# Fitting a minibinder to an ABC transporter subunit

How can a small helical protein cover greasy and aromatic side chains while satisfying the charged and polar groups beside them? This site on the ATP-binding protein of a Pseudomonadota amino acid ABC transporter poses that problem for a 63-residue minibinder. All structures and binding effects here are computed and would need experimental confirmation.

Target sequence: MKTGIEVRDLAASYGEGRKQVSVFTDLTFKIGLGEIAMVIGPSGAGKSTLLNAVAGMHPLDSGSVVLAVDHPNGGIQHTPDQGLKPRDRRRVGIAYQKPNLWSHLNVRENLLHPQRWLLGRPRREARERADALLEAMGVSEYANAPVTDLSGGQAQRVGILRSLALEPDVLLLDEVTASQDPQNAQLVFELLRDYVQRTQCTVLTISHDMGFVERIADQVLFLADGRLRNGGPPKSVFRGETDPEIAAFVQGENAA

Starting binder: MIEKLVKKAEKKIKKNKKKNDPQTLYALYQALETLKAIKKKDKEEDKDDIEAIKKRLKKIEKK

Modelled complex:
Amino acid sequence: MKTGIEVRDLAASYGEGRKQVSVFTDLTFKIGLGEIAMVIGPSGAGKSTLLNAVAGMHPLDSGSVVLAVDHPNGGIQHTPDQGLKPRDRRRVGIAYQKPNLWSHLNVRENLLHPQRWLLGRPRREARERADALLEAMGVSEYANAPVTDLSGGQAQRVGILRSLALEPDVLLLDEVTASQDPQNAQLVFELLRDYVQRTQCTVLTISHDMGFVERIADQVLFLADGRLRNGGPPKSVFRGETDPEIAAFVQGENAA
Amino acid sequence: MIEKLVKKAEKKIKKNKKKNDPQTLYALYQALETLKAIKKKDKEEDKDDIEAIKKRLKKIEKK
């Protein structure tokens, strides 16, 4: 079967020397090409560290990561000694819960400038794509506004759009629906699902929103106690037809 | 000079790899790659685009 992300024997930590604290060791897993994998688990389990290690933004102590493995544009490998090459980094999109938008650019410009410079896209085409993305996320009316005029939820959606504007082959999402009401979360879901289906982009995401997990994920991964376990498809997880610890965790999060 | 901004961004990236601040590191890579693209060409280059990146790097620096 075609693979989108492959992680082998991955270890990551914080600190140095005797103060080094291991987050996880020996993680091995695959995500299918064009699939959306959701990482769940208790607070402090290392979910953001895993996402950033896979993305090349956190150092690897050991192991290897291959992104976009069977993607038509070719695979992207990184290891402790060989990080991502510049041309490969633009194929890896990242959206964080608190988007880091460029405050000296307005909303449209935040989507336009990466396309123009990093993709070499003509200004007219980049603008047309930026405007279409803004419309899909319900923020067209802010196109000419400073990013400081956006609510937290609007800024979060624009941050996702900034990542999508570069047309990534791999997308890594860290709690990107945390500030959204259900209607706006639905816009995020629809845009991501459509993008993945059209492009074979592979997604690894973190969320505590079980509605998001249930509706959009193809695969659920559970990170706890330095170990990653496959919970299977959402239907199995939410019907309790999976590892009992995973089922109990999801049941507890739904009651909250 | 854009070359000075490229070197500044590279220095900040090296420093921030040790800080375990992935979000800042990602923003720095975006800025560096944009600067290199502008340096490699430019003509459609705007002083405004360079100035926006310069201000971005200063904002990141305050962290």

The binder's second helix initially runs from target Met57 and Tyr96 toward Trp117, while its third faces target Trp102, His104 and Arg116. Each round mutates the best design so far.

## Round 1: Tyr26→Glu and Ala31→Lys

Is this variant a tighter or looser binder than the starting design?

Result: Looser, by prediction. Binder Tyr26, in helix 2, lies against target Met57, Ile94 and Tyr96 and hydrogen-bonds to the Ile94 backbone, while Ala31 grazes target Trp102. The variant cannot be placed reliably. Charges plausibly suit these nonpolar neighbors poorly, though neither mutation is tested alone.

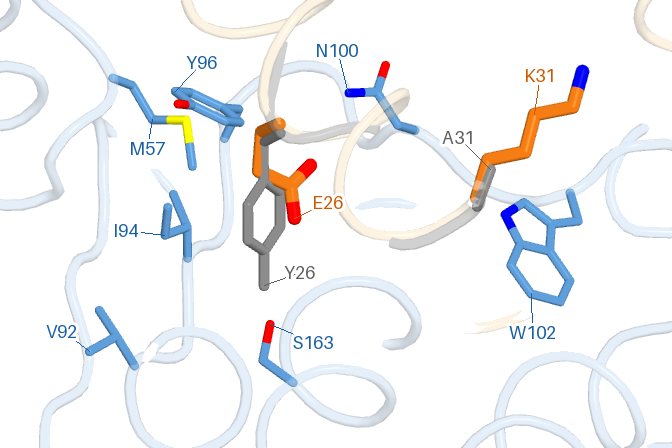
Tyr26→Glu and Ala31→Lys, with old side chains gray, new ones orange and target residues, including Met57, Ile94, Tyr96 and Trp102, blue. Each close-up shows one of several predicted models, with close polar atoms joined by dashes; the text follows the consensus of the predictions, so the two can differ.

## Round 2: Glu33→Asp and Thr34→Ser

Would these smaller side chains strengthen the binder's grip?

Result: No, the predicted grip weakens. In helix 2, Glu33 touches target Pro86 and forms a salt bridge with Arg89, while Thr34 rests against target Trp117. The variant's position is uncertain, so contacts cannot show which mutation is responsible.

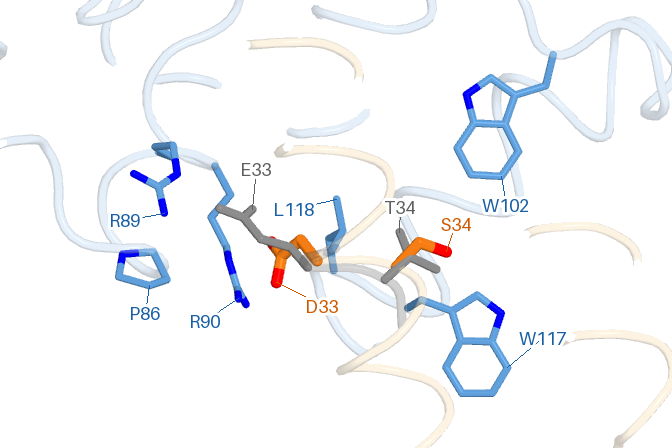
Glu33→Asp and Thr34→Ser, overlaid on the earlier pose near target Pro86, Arg89 and Trp117.

## Round 3: Gln23→Leu and Glu45→Gln

Is there reason to worry that this pair harms binding?

Result: Yes, binding is predicted to worsen. Gln23, early in helix 2, meets target Tyr96 and hydrogen-bonds to the Lys98 backbone; Glu45, in helix 3, has no steady partner. Leucine's side chain cannot make that bond, a possible explanation, although no dependable pose emerges.

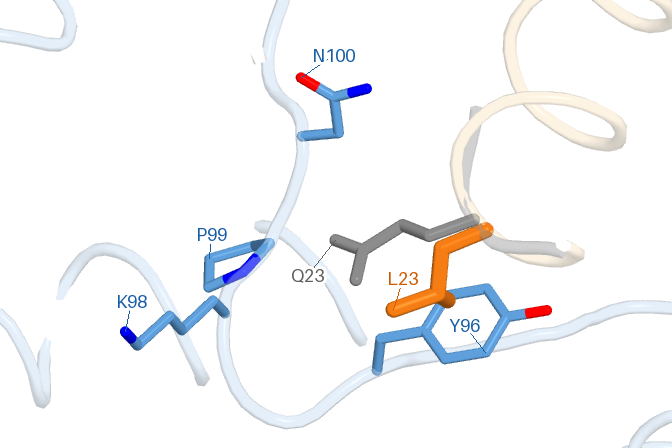
Gln23→Leu, overlaid on the earlier pose near target Tyr96 and Lys98.

## Round 4: Gln23→Lys

Does lysine here make a tighter or looser binder?

Result: Neither; predicted affinity is about the same. Like glutamine, lysine lies along target Tyr96 and donates a hydrogen bond to the Lys98 backbone. The starting design stays.

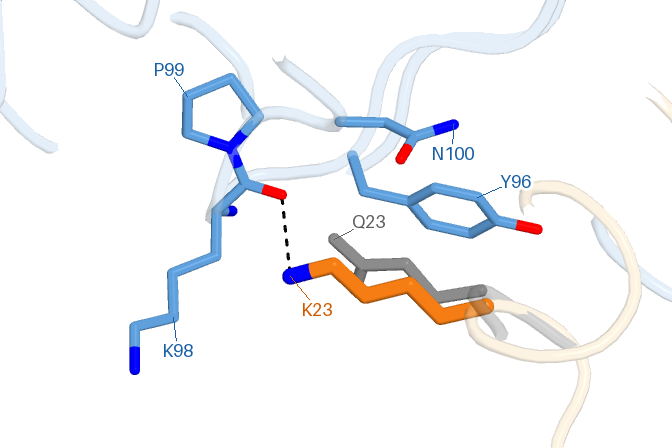
Gln23→Lys beside target Tyr96 and Lys98.

## Round 5: Glu33→Lys and Asp49→Glu

Would this pair strengthen the hold on the target?

Result: No, predicted binding is far weaker, with no reliable pose. Lysine puts a positive charge where Glu33 pairs with target Arg89, which probably causes repulsion. Lengthening Asp49, in helix 3, may also disturb its salt bridge with target Arg116 and hydrogen bonds to His113 and Trp117.

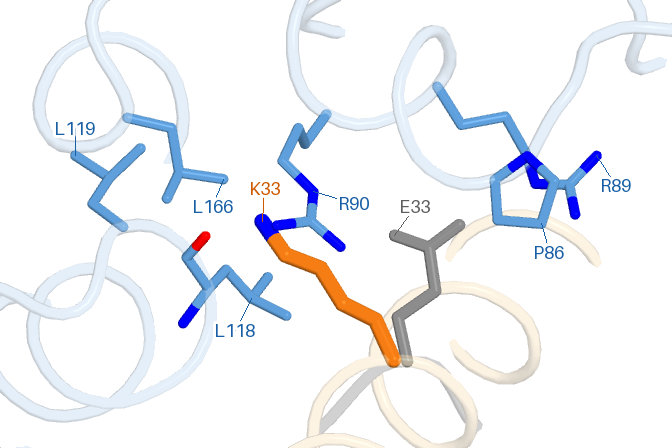
Glu33→Lys, overlaid on the earlier pose near target Pro86, Arg89 and Arg90.

## Round 6: Gln23→His and Glu44→Ser

Should we fear for binding with these mutations?

Result: No, predicted binding hardly changes, but the binder sits differently. His23 touches target Pro86, Arg87 and Leu118 and hydrogen-bonds to Arg87, replacing glutamine's contacts with Tyr96 and Lys98. Position 44, in helix 3, has no lasting contact either way. Neither mutation is kept.

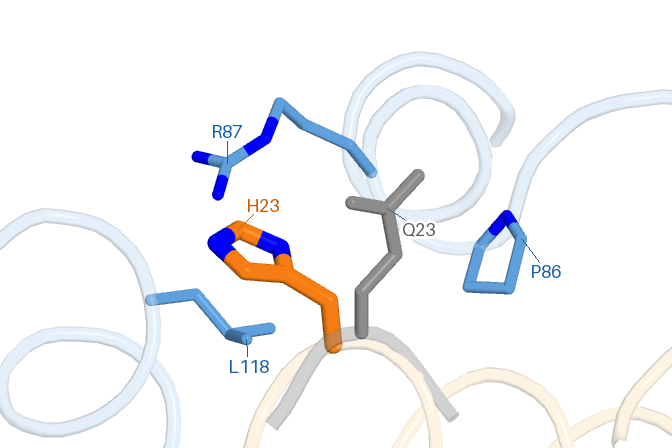
Gln23→His near target Pro86, Arg87 and Leu118, with the old binder overlaid on the new pose.

## Round 7: Pro22→Ile

Is binding tighter or looser with isoleucine?

Result: Far looser, by prediction. Pro22 nestles against target Asn52 and Met57 at the start of helix 2. Its compact ring may both fit this spot and help start the helix, though the variant yields no trustworthy pose to check that.

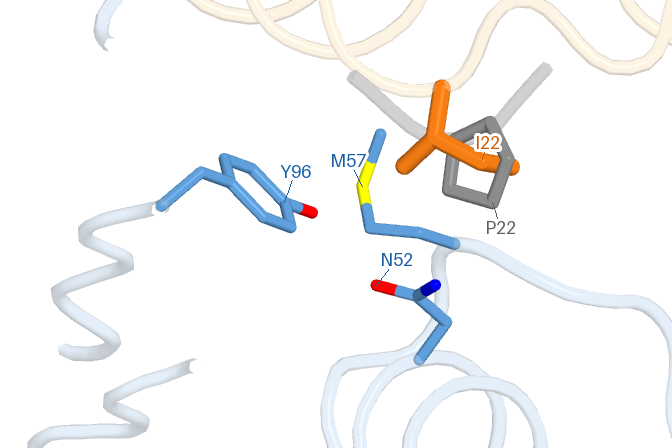
Pro22→Ile beside target Asn52, Met57 and Tyr96.

## Round 8: Arg56→Lys

Would exchanging these positive residues strengthen the grip?

Result: Yes, predicted binding strengthens, and the mutation is carried forward. In helix 3, Lys56 retains arginine's contact with target Trp102 and a hydrogen bond to Asn100, but loses the bond to that residue's backbone. Binder Thr34 gains contact with target His113, while binder Lys59 loses its bond to Ser103. These exchanges do not clearly explain the gain.

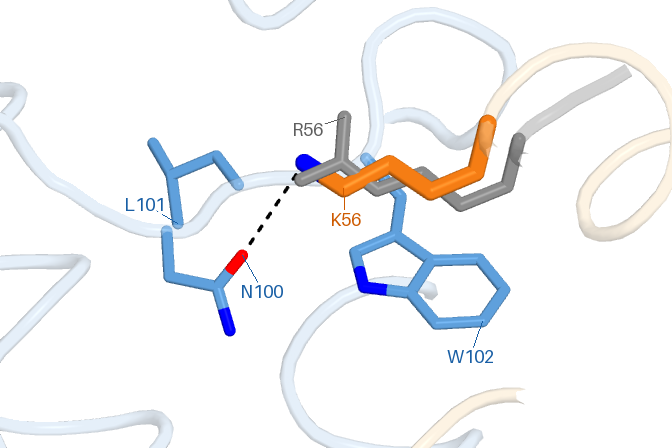
Arg56→Lys beside target Asn100 and Trp102.

## Round 9: Gln30→Glu and Lys41→Arg

Are these helix 2 mutations cause for concern?

Result: No, they are expected to enhance binding, and both are kept. Position 30 trades a hydrogen bond to target Asn100 for a salt bridge with Arg162. Arg41, like lysine, leans on target Trp117, but comes near the positive Arg116. Binder Asp49 gains a bond to target His104, while Tyr26 loses its bond to target Ile94. The salt bridge may outweigh the costs, but neither mutation is isolated.

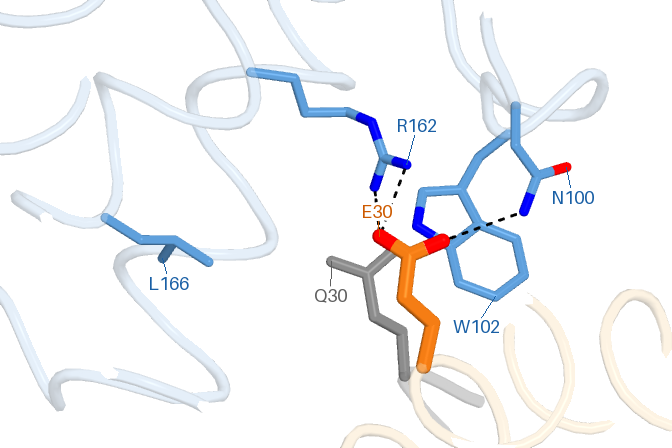
Gln30→Glu among target Asn100, Trp102 and Arg162.

## Round 10: Pro22→Ile and Ala31→Gly

Relative to the best design so far, is this variant tighter or looser?

Result: Predicted binding is far looser. The variant, which cannot be placed with confidence, lacks the ring that meets target Asn52 and Met57 and the methyl that brushes Trp102. Round 7 suggests that replacing proline could alone account for this.

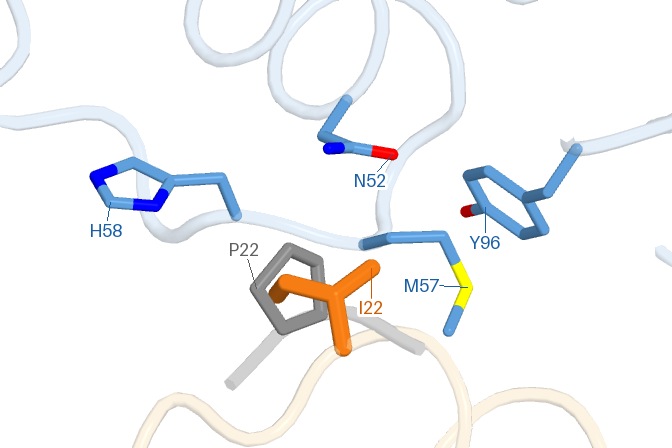
Pro22→Ile near target Asn52, Met57 and His58.

## Round 11: Lys18→Gly and Tyr29→Phe

Would this pair improve the grip?

Result: No, computed binding stays roughly level, and neither is kept. Phe29, in helix 2, preserves contact with target Met57 and Arg89 but loses tyrosine's hydrogen bond to Arg89, suggesting that the hydroxyl is dispensable. Position 18, in helix 1, only skims the target either way, and binder Asn20 gains a bond to target Tyr14.

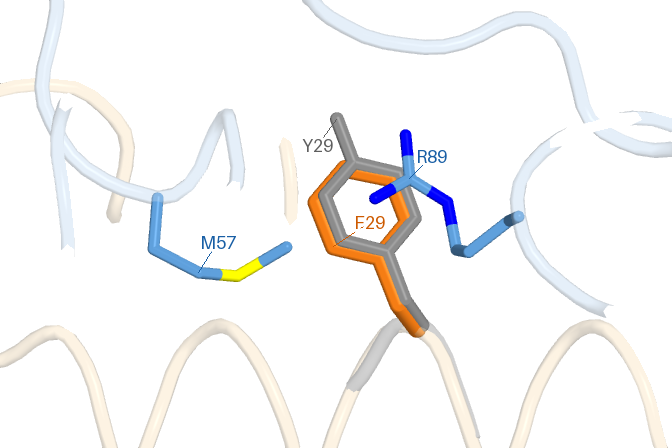
Tyr29→Phe beside target Met57 and Arg89.

## Round 12: Gln23→Glu and Ala37→Ser

Should we worry about losing affinity here?

Result: Yes, predicted binding worsens. Glu23 still meets target Tyr96 but loses the bond to the Lys98 backbone, presumably because a carboxylate cannot donate it. Ser37, in helix 2, keeps alanine's contact with target Trp117 and adds a bond to its backbone. This and new bonds elsewhere apparently fail to compensate.

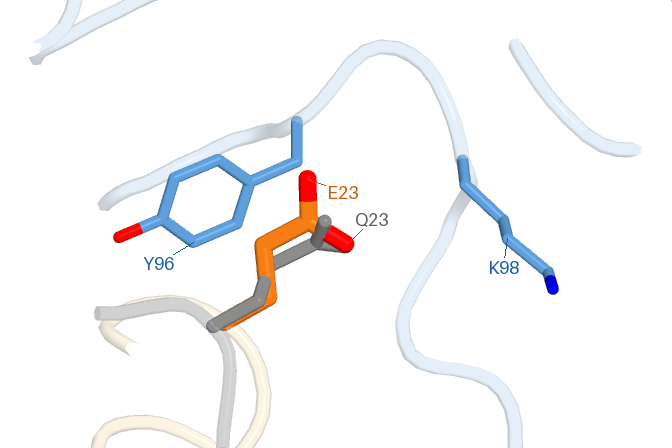
Gln23→Glu beside target Tyr96 and Lys98.

## Round 13: Gln23→Lys and Ala27→Gly

Does this combination tighten or loosen binding?

Result: It loosens predicted binding. Lys23 preserves glutamine's contacts and also reaches target Asn100, which position 27 only brushes before and after. The contacts do not explain the loss. Glycine may destabilize helix 2 in this particular combination.

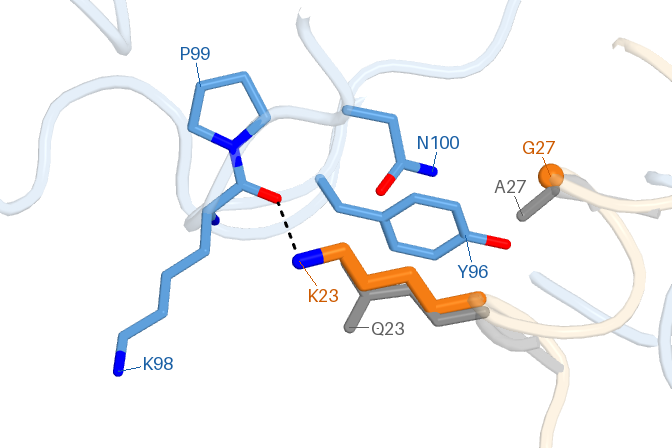
Gln23→Lys and Ala27→Gly near target Tyr96, Lys98 and Asn100.

## Round 14: Glu33→Asp and Ala52→Ile

Would these mutations strengthen the binder's hold?

Result: Yes, modelled binding strengthens, and both are carried forward. In helix 3, Ala52 touches only target His104, whereas Ile52 reaches Trp102, Leu105 and Trp117 and bonds to His104 through its own backbone. Asp33 contacts target Pro86 and forms a salt bridge with Arg89, whereas Glu33 by this stage only grazes the surface. Binder Tyr26 and Asp49 regain their links to target Ile94 and Arg116, respectively.

Better hydrophobic burial and charge pairing could both contribute. Glu33→Asp also appears in the losing pair of round 2, so its companions seem to matter.

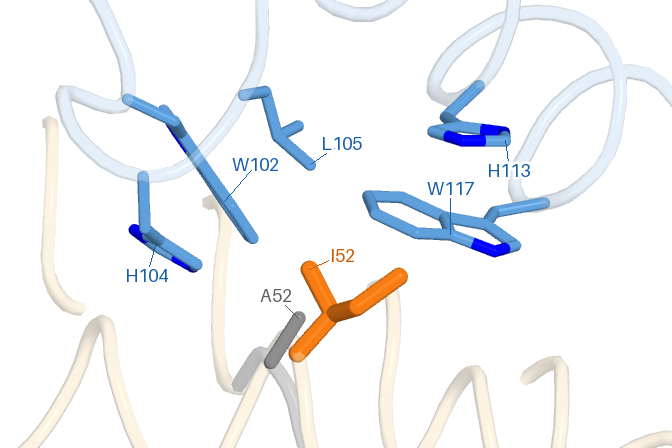
Ala52→Ile among target Trp102, His104, Leu105 and Trp117, with the old binder overlaid on the new pose.

## Round 15: Gln23→Arg

Is arginine here a threat to binding?

Result: No, it leaves predicted binding about level and is not kept. Arg23 retains glutamine's contacts and adds hydrogen bonds to target Asn100 and the Pro99 backbone. Repulsion from nearby target Lys98 may offset them.

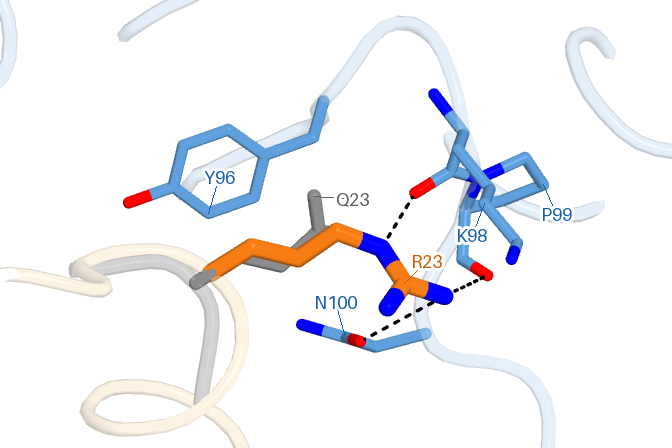
Gln23→Arg beside target Tyr96, Lys98, Pro99 and Asn100.

## Round 16: Gln23→Arg and Ala27→Gly

Is this variant tighter or looser than the best design so far?

Result: Neither; computed affinity is similar, and the pair is dropped. Arg23 repeats its round 15 contacts, and position 27 still skims target Asn100. Binder Asp46 gains a salt bridge with target Arg116, while Tyr26 loses its bond to target Ile94. Glycine at position 27 thus seems tolerable in some settings.

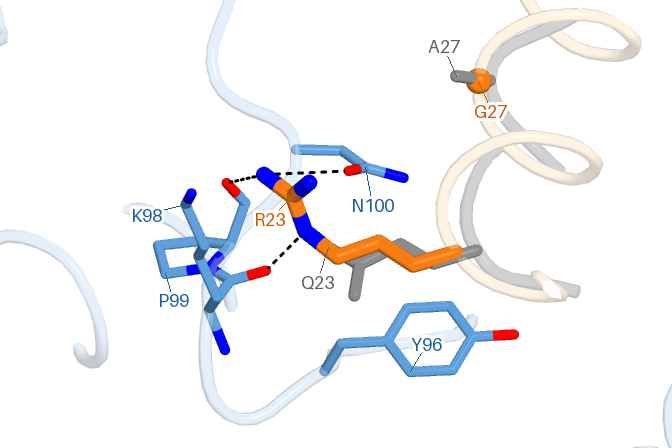
Gln23→Arg and Ala27→Gly near target Tyr96, Lys98 and Asn100.

## Round 17: Glu3→Asp

Would a shorter acid in helix 1 strengthen the grip?

Result: No, predicted binding stays roughly where it is, and Glu3 remains. Neither side chain steadily touches the target, which probably explains the indifference.

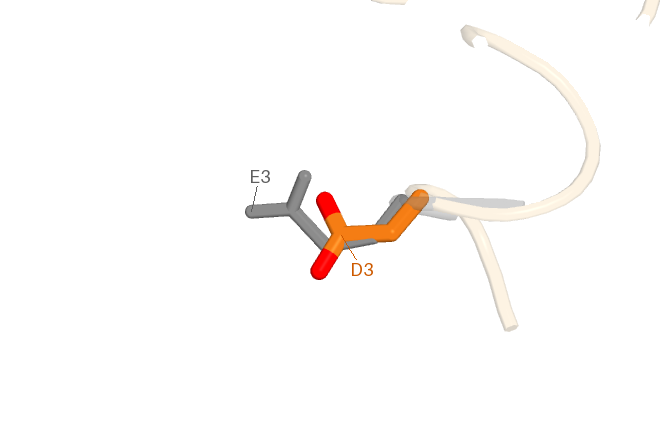
Glu3→Asp, with no target residue close enough to draw.

## What this target wants from a binder

The best design overall comes from round 14 and carries Gln30→Glu, Glu33→Asp, Lys41→Arg, Ala52→Ile and Arg56→Lys. It is predicted to bind far better than the start, with a confidently modelled interface.

Final binder: MIEKLVKKAEKKIKKNKKKNDPQTLYALYEALDTLKAIKKRDKEEDKDDIEIIKKKLKKIEKK

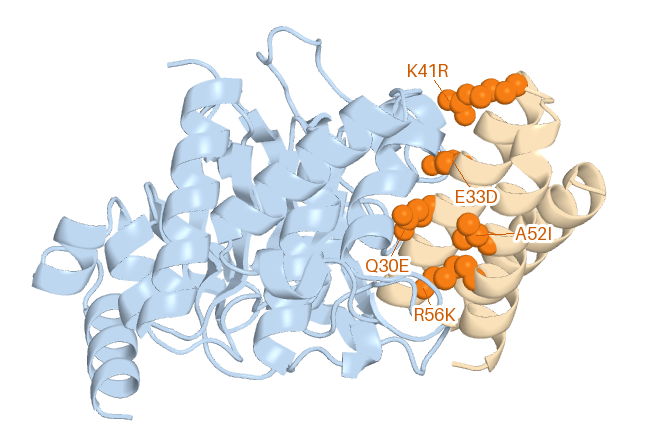
The final complex, with the target pale blue, the binder pale orange and mutated side chains as orange spheres.

Around target Met57, the predictions favor a binder with Pro22, Tyr26 and an aromatic ring at 29. Binder position 23 suits a long hydrogen-bond donor for the target's Lys98 backbone, with glutamine serving as well as lysine or arginine.

They also favor acids at binder positions 30, 33 and 49, facing target Arg162, Arg89 and Arg116, respectively. Hydrophobic Ile52 meets target Trp102, Leu105 and Trp117, while Arg41 bonds to the target backbone. Lys56, beside target Asn100 and Trp102, is the only improvement isolated from other mutations.

The predictions argue most directly against isoleucine at binder position 22. On the less certain evidence of paired mutations, they also discourage leucine or glutamate at 23, glutamate at 26 and lysine at 33.